The target was a TfoX N-terminal domain-containing protein from the Bacteroidota/Chlorobiota group.

Target sequence: MNALNKYNEAGESIEGAVSSNFFGKPCFKYNGKAFLSFFQEQMVFKLTNPEIHKEAMSLTGTKLFDPSGKNRPMKQWVQIPSEYSEKLIYFAEKAKEL

Starting antibody Fv, with the heavy chain (HC) and light chain (LC) each numbered sequentially: VH: QVQLVQSGAEVKKPGSSVKVSCKASGGTFKYHAISWVRQAPGQGLEWMGWIIRANGKTNYAQKFQGRVIITADESSNTAYMELNSLKSEDTAVYYCAKDNGNPDPSGSEFSFGGLRIWGQGTMVTVSS VL: DIVLTQTPLSLPVSLGDQASISCRSSQSVLDSIGLPLLHWYLQKPGQSPKLLIYKAIFQASGVPDRFSGSGSGTDFTLKISRVEAEDLGVYFCSQYDSSGSITFGAGTKLELK

All structures, and every gain, loss or tie described here, were computed rather than measured.

The mutant HC N100P/LC S61K was predicted to bind far worse than the starting design. HC N100 in CDR-H3 had hydrogen-bonded to the backbone of target E12, and the backbone of LC S61 in CDR-L2 to target E9. The mutant could not be placed reliably on the target. Proline lacks both a polar side chain and a backbone NH, but the blame could not be divided between the substitutions.

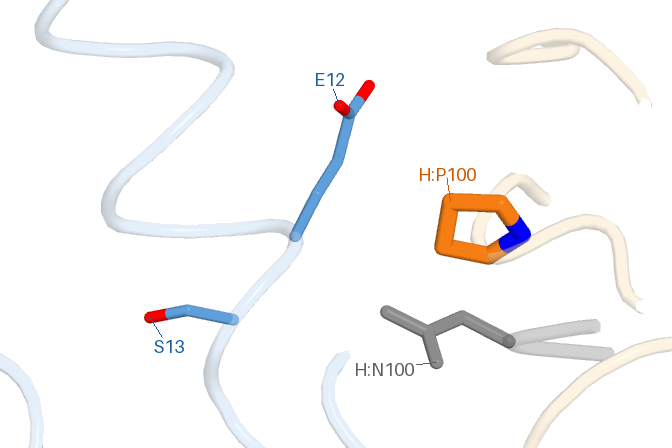
HC N100P beside target E12 and S13, with the old side chain in gray, the new one in orange and target residues in blue. In every panel, a dashed line is a polar contact in that particular model; the text follows the consensus of the predictions, so the two can differ.

HC G113Y underperformed the starting design in silico. This CDR-H3 glycine had only grazed target E12, and with tyrosine there the binding mode became uncertain. The site may have had too little room for an aromatic ring.

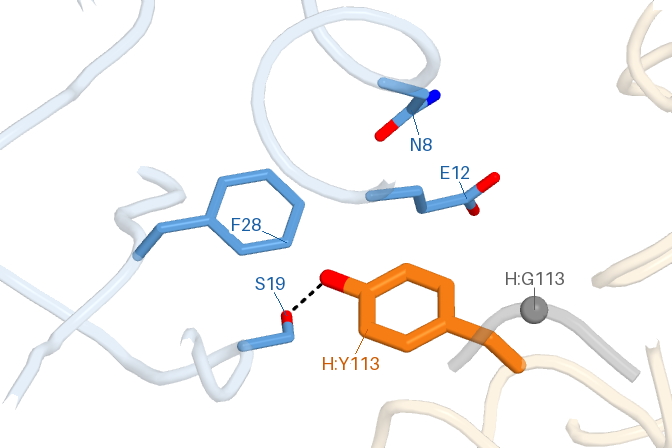
HC G113Y with target N8, E12, S19 and F28.

HC N100L/HC R116W was far inferior by the score, so the starting design remained the current lead. The pair removed two polar links from CDR-H3, the N100 hydrogen bond to the target E12 backbone and the R116 salt bridge with target E9. No dependable complex emerged, plausibly because hydrophobic side chains were poor partners for this acidic helix.

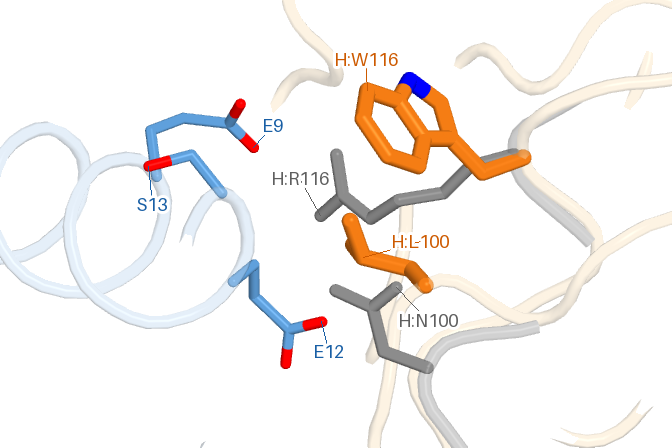
HC N100L/HC R116W, overlaid on the earlier design's pose, with target E9, E12 and S13.

Predicted binding fell steeply with HC R116K/LC I33F, and the model could not settle on an orientation. Lysine kept the charge that had paired with target E9, but lacked arginine's reach and forked hydrogen-bonding group. In CDR-L1, phenylalanine added bulk where LC I33 had rested against target S20. Either change could have been responsible.

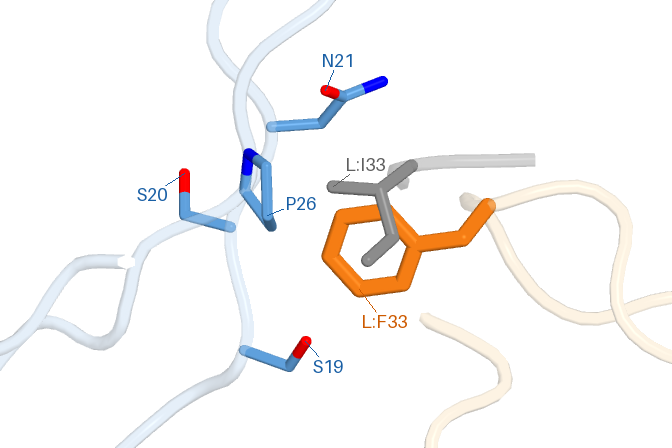
LC I33F with target S19, S20, N21 and P26.

LC Y54F underperformed the current lead by a wide margin in silico. This framework tyrosine had lain against target N8 and E9 and hydrogen-bonded to the E9 backbone. Removing only its hydroxyl left no trustworthy pose, which suggested that a ring alone was not enough here.

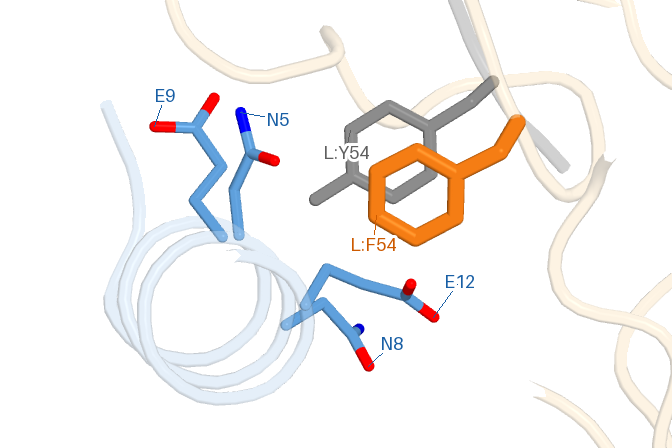
LC Y54F with target N5, N8, E9 and E12.

HC H32R/LC F58L was predicted to bind better and became the current lead. In CDR-H1, HC H32 had leaned on target E15, whereas arginine hydrogen-bonded to the backbone of target E12 and S13. Its long, positive side chain probably suited the carbonyls exposed at the end of that helix. In CDR-L2, LC L58 covered target L4, N5 and N8 as phenylalanine had.

Elsewhere, HC N102 gained backbone partners in target I14 and G16, while the contacts of HC N100 with target E12, HC E109 with target V18 and LC I33 with target S20 disappeared. Neither substitution was tested alone, so the gain belonged to the pair.

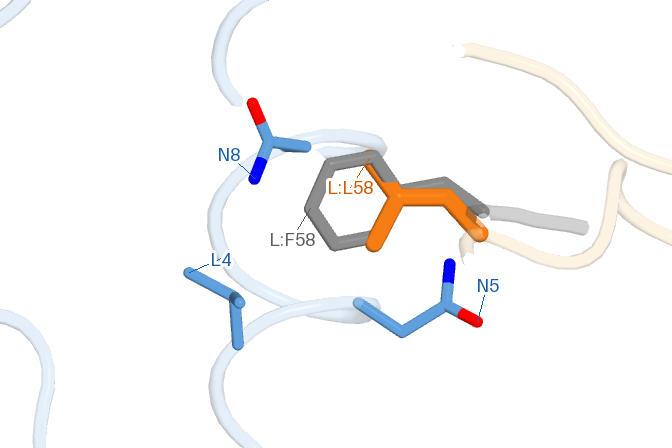
LC F58L with target L4, N5 and N8.

LC I33N was superior by the score and was carried forward. Isoleucine in the current lead had offered only a nonpolar contact with target P26. Asparagine kept it and added hydrogen bonds to target S19, N21 and the S20 backbone. A compact amide that both donates and accepts hydrogen bonds seemed well matched to this polar strand. LC Y54 and LC S61 also gained bonds to target E9, while LC S32 and HC E109 lost theirs to target S19 and S20, respectively.

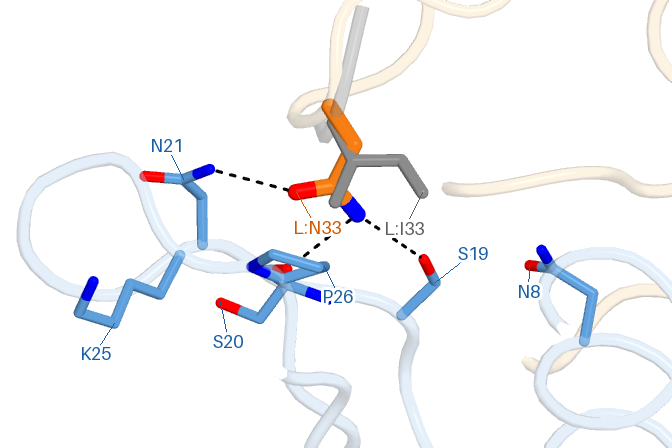
LC I33N with target N8, S19, S20, N21, K25 and P26.

LC Y54I was predicted to bind much worse than the current lead. The tyrosine had spanned target N8, E9 and E12 and hydrogen-bonded to both the side chain and backbone of E9. Isoleucine supplied neither ring nor hydroxyl, and the complex was no longer well defined. As with phenylalanine, the missing hydroxyl was a likely cause.

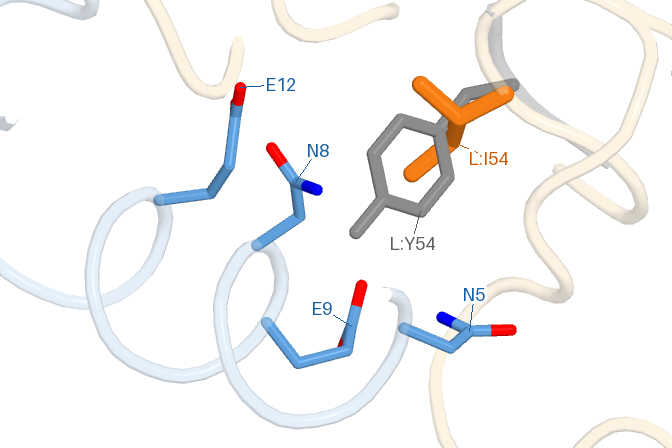
LC Y54I, overlaid on the earlier design's pose, with target N5, N8, E9 and E12.

A large drop in the score came with HC N102Y/HC R116P, which had no reliable placement. HC N102 had sat against target A17 and hydrogen-bonded to its backbone, a close approach that tyrosine may have been too large to make. Proline also removed the HC R116 salt bridge with target E9 and could have distorted CDR-H3.

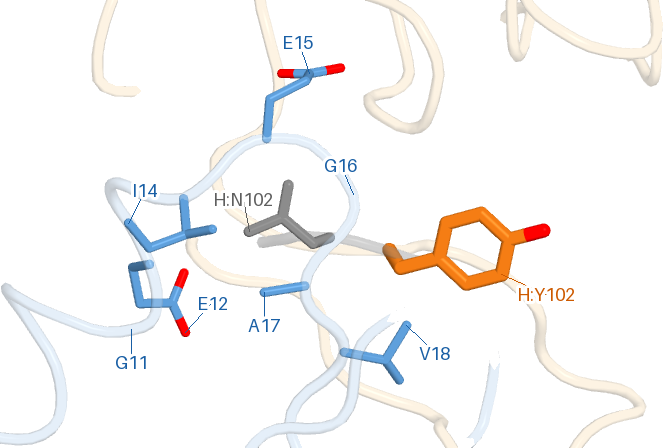
HC N102Y, overlaid on the earlier design's pose, with target G11, E12, I14, E15, G16, A17 and V18.

HC S111L/HC G113E underperformed heavily in silico. These small CDR-H3 residues had only brushed target S19 and E12, respectively, yet enlarging both left the pose unresolved. Crowding was one possible cause, and repulsion between the new glutamate and target E12 was another.

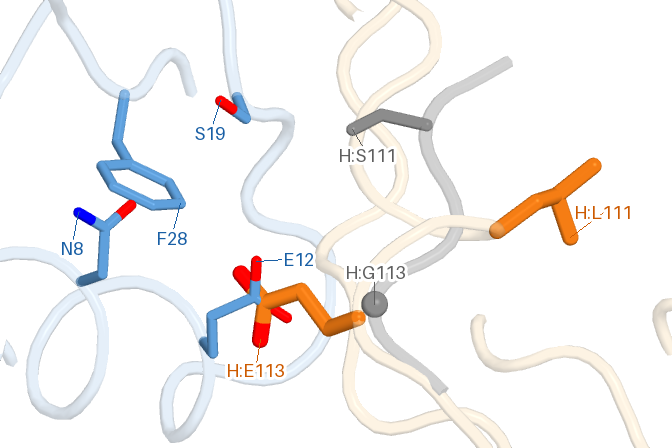
HC S111L/HC G113E, overlaid on the earlier design's pose, with target N8, E12, S19 and F28.

LC N33F/LC I102V was far inferior to the current lead by the score. Phenylalanine lay against target S19, S20 and P26 but could make none of asparagine's hydrogen bonds, and a new bond from HC E109 to target S20 did not make up the difference. LC position 102 in CDR-L3 had no consistent target contact before or after. The lost bonds were the likelier explanation, though an indirect effect of valine was not excluded.

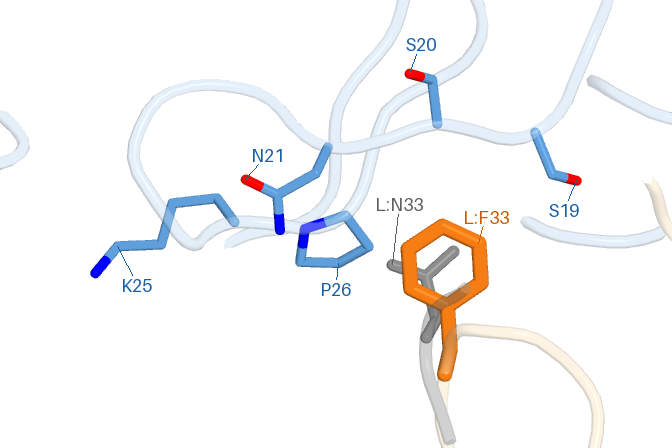
LC N33F with target S19, S20, N21, K25 and P26.

On its own, HC R116K was predicted to bind worse. Arginine's salt bridge with target E9 vanished, and lysine found no lasting partner. The bonds from LC Y54 to the E9 backbone and from the LC S61 backbone to E9 went too, although LC Y54 gained one to target E12. Positive charge alone appeared insufficient, so arginine's length and geometry probably mattered.

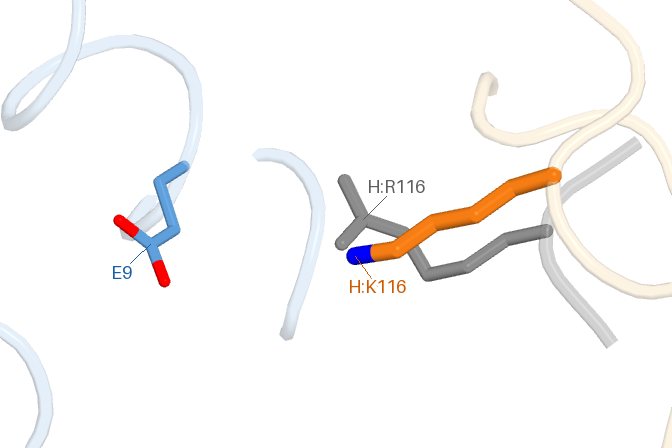
HC R116K with target E9.

HC F29M/LC K55L fell far below the current lead in silico, and its position on the target was uncertain. HC F29 in CDR-H1 had made only marginal contact with target E15, whereas LC K55 in CDR-L2 had formed a salt bridge with target E12. Leaving that carboxylate beside leucine was the more obvious liability, but it was not tested separately.

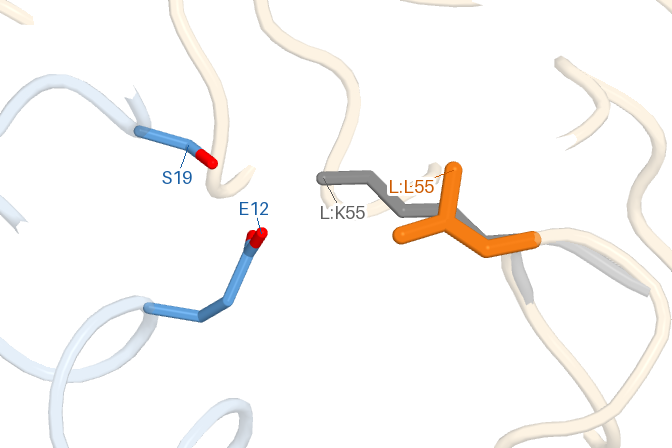
LC K55L, overlaid on the earlier design's pose, with target E12 and S19.

HC F29M/LC S32G was inferior by the score. Methionine lost the faint contact with target E15, and glycine in CDR-L1 skimmed target S19, S20 and N21 as serine had. The clearer changes were indirect. LC N33 lost its bonds to target N21 and the S20 backbone, and LC S61 its backbone bond to target E9, while HC R32 gained contact with target E15. Either substitution might have altered how its loop was held.

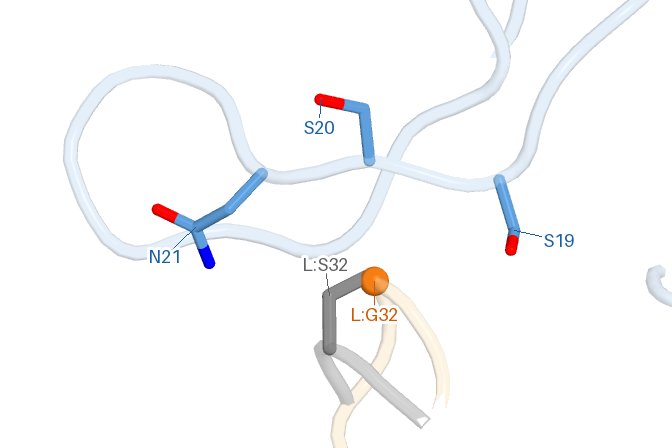
LC S32G with target S19, S20 and N21.

HC N102S/HC G113S outperformed the current lead in silico and replaced it. HC S102 kept the hydrogen bond to the target A17 backbone with less surface contact than asparagine. HC S113 turned glycine's glancing approach to target E12 into a hydrogen bond, although LC Y54 lost its bond to the target E9 backbone. A small, neutral hydroxyl plausibly fitted at HC 113 where tyrosine was too large and glutamate carried the wrong charge, but neither serine was tested alone.

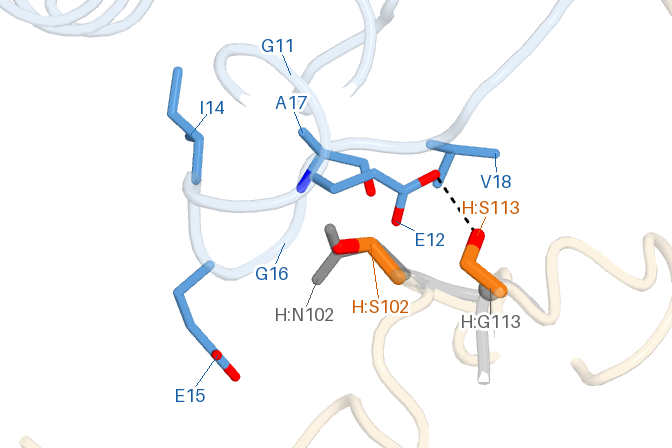
HC N102S/HC G113S with target G11, E12, I14, E15, G16, A17 and V18.

Predicted binding improved with HC P103V, which became the current lead. Proline had lightly touched target V18, and valine was just as peripheral to target G16 and V18. Around it, the HC K30 backbone bonded to target E15, HC R32 settled against E15, and HC S102 bonded to the target G16 backbone, while LC S61 lost a bond to target E9. Valine's own contacts did not explain the gain. Releasing proline's constraint may have let CDR-H3 and neighboring CDR-H1 seat better.

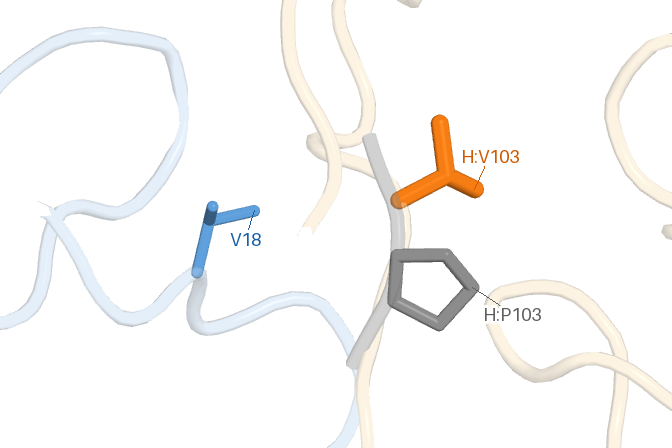
HC P103V with target V18.

HC S106F/LC N33K was predicted to bind far worse and gave no credible complex. HC S106 in CDR-H3 had been at the fringe of target N31, where phenylalanine added considerable bulk. Lysine replaced the amide that had bonded to target S19, S20 and N21, and may have been too long, or disfavored by nearby target K25. The two effects could not be separated.

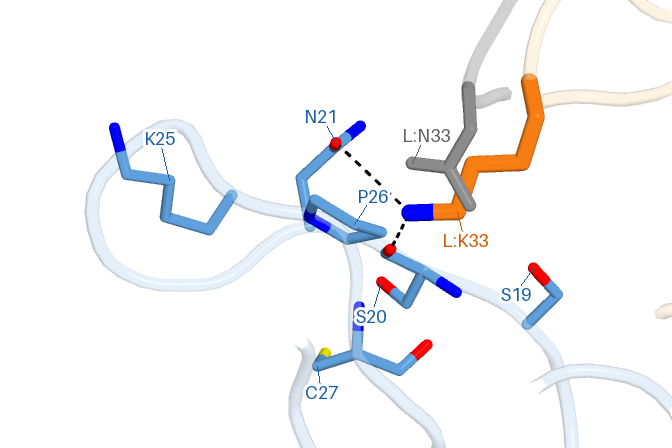
LC N33K with target S19, S20, N21, K25, P26 and C27.

HC D104S/LC S32G was about level with the current lead by the score and was not kept. HC D104 had contacted target N31 and hydrogen-bonded to the backbone of target N31 and G32, whereas serine only grazed target G16 and V18. LC G32 still bonded to target S19, now through its own backbone. LC N33 exchanged its bonds to target S19 and N21 for one to target Y7, and LC Y54 lost its bond to the target E9 backbone. The contacts did not explain why these losses cost so little.

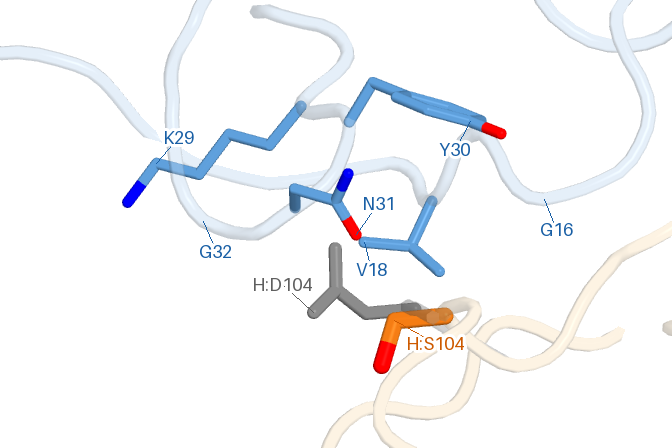
HC D104S with target G16, V18, K29, Y30, N31 and G32.

The best design overall carried HC H32R/N102S/P103V/G113S and LC I33N/F58L. It had a confidently modelled interface and was predicted to bind far better than the starting design.

Final sequence: VH: QVQLVQSGAEVKKPGSSVKVSCKASGGTFKYRAISWVRQAPGQGLEWMGWIIRANGKTNYAQKFQGRVIITADESSNTAYMELNSLKSEDTAVYYCAKDNGSVDPSGSEFSFSGLRIWGQGTMVTVSS VL: DIVLTQTPLSLPVSLGDQASISCRSSQSVLDSNGLPLLHWYLQKPGQSPKLLIYKAILQASGVPDRFSGSGSGTDFTLKISRVEAEDLGVYFCSQYDSSGSITFGAGTKLELK

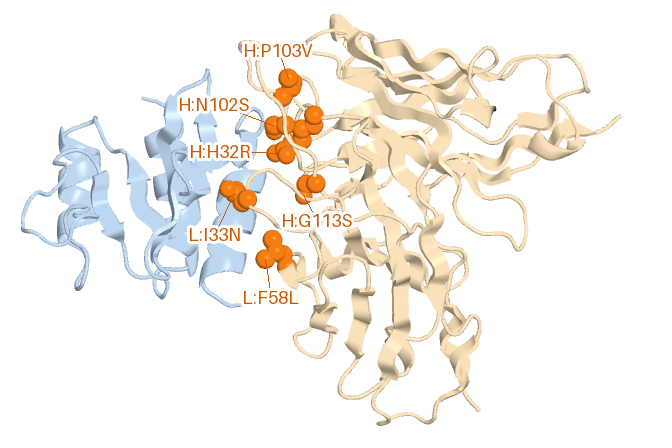
The whole final complex, with the target in pale blue, the binder in pale orange and side chains that differ from the start as orange spheres.

The predictions favored a largely polar interface centered on the target's acidic pair, E9 and E12. Arginine at HC 116 formed salt bridges with both, lysine at LC 55 paired with E12, and tyrosine at LC 54 supplied a ring and a hydroxyl beside E9. Even the conservative HC R116K and LC Y54F were disfavored. Serine at HC 113 and arginine at HC 32, each introduced as part of a pair, added bonds to the side chain of E12 and the backbone of E12 and S13, respectively. Leucine at LC 58 was enough to cover target L4, N5 and N8.

Along the target's loop and strand from E15 to N21, the predictions favored compact hydrogen-bonding side chains, most clearly asparagine at LC 33, with serines at HC 102 and HC 111. Valine was preferred to proline at HC 103, while the bonds from HC D104 to target N31 and G32 appeared dispensable in the one mutant that tested them. The changes to avoid were removing polar partners of E9 and E12, placing negative charge beside E12, and putting bulky residues at LC 33 or the small CDR-H3 positions, though much of that evidence came from paired substitutions.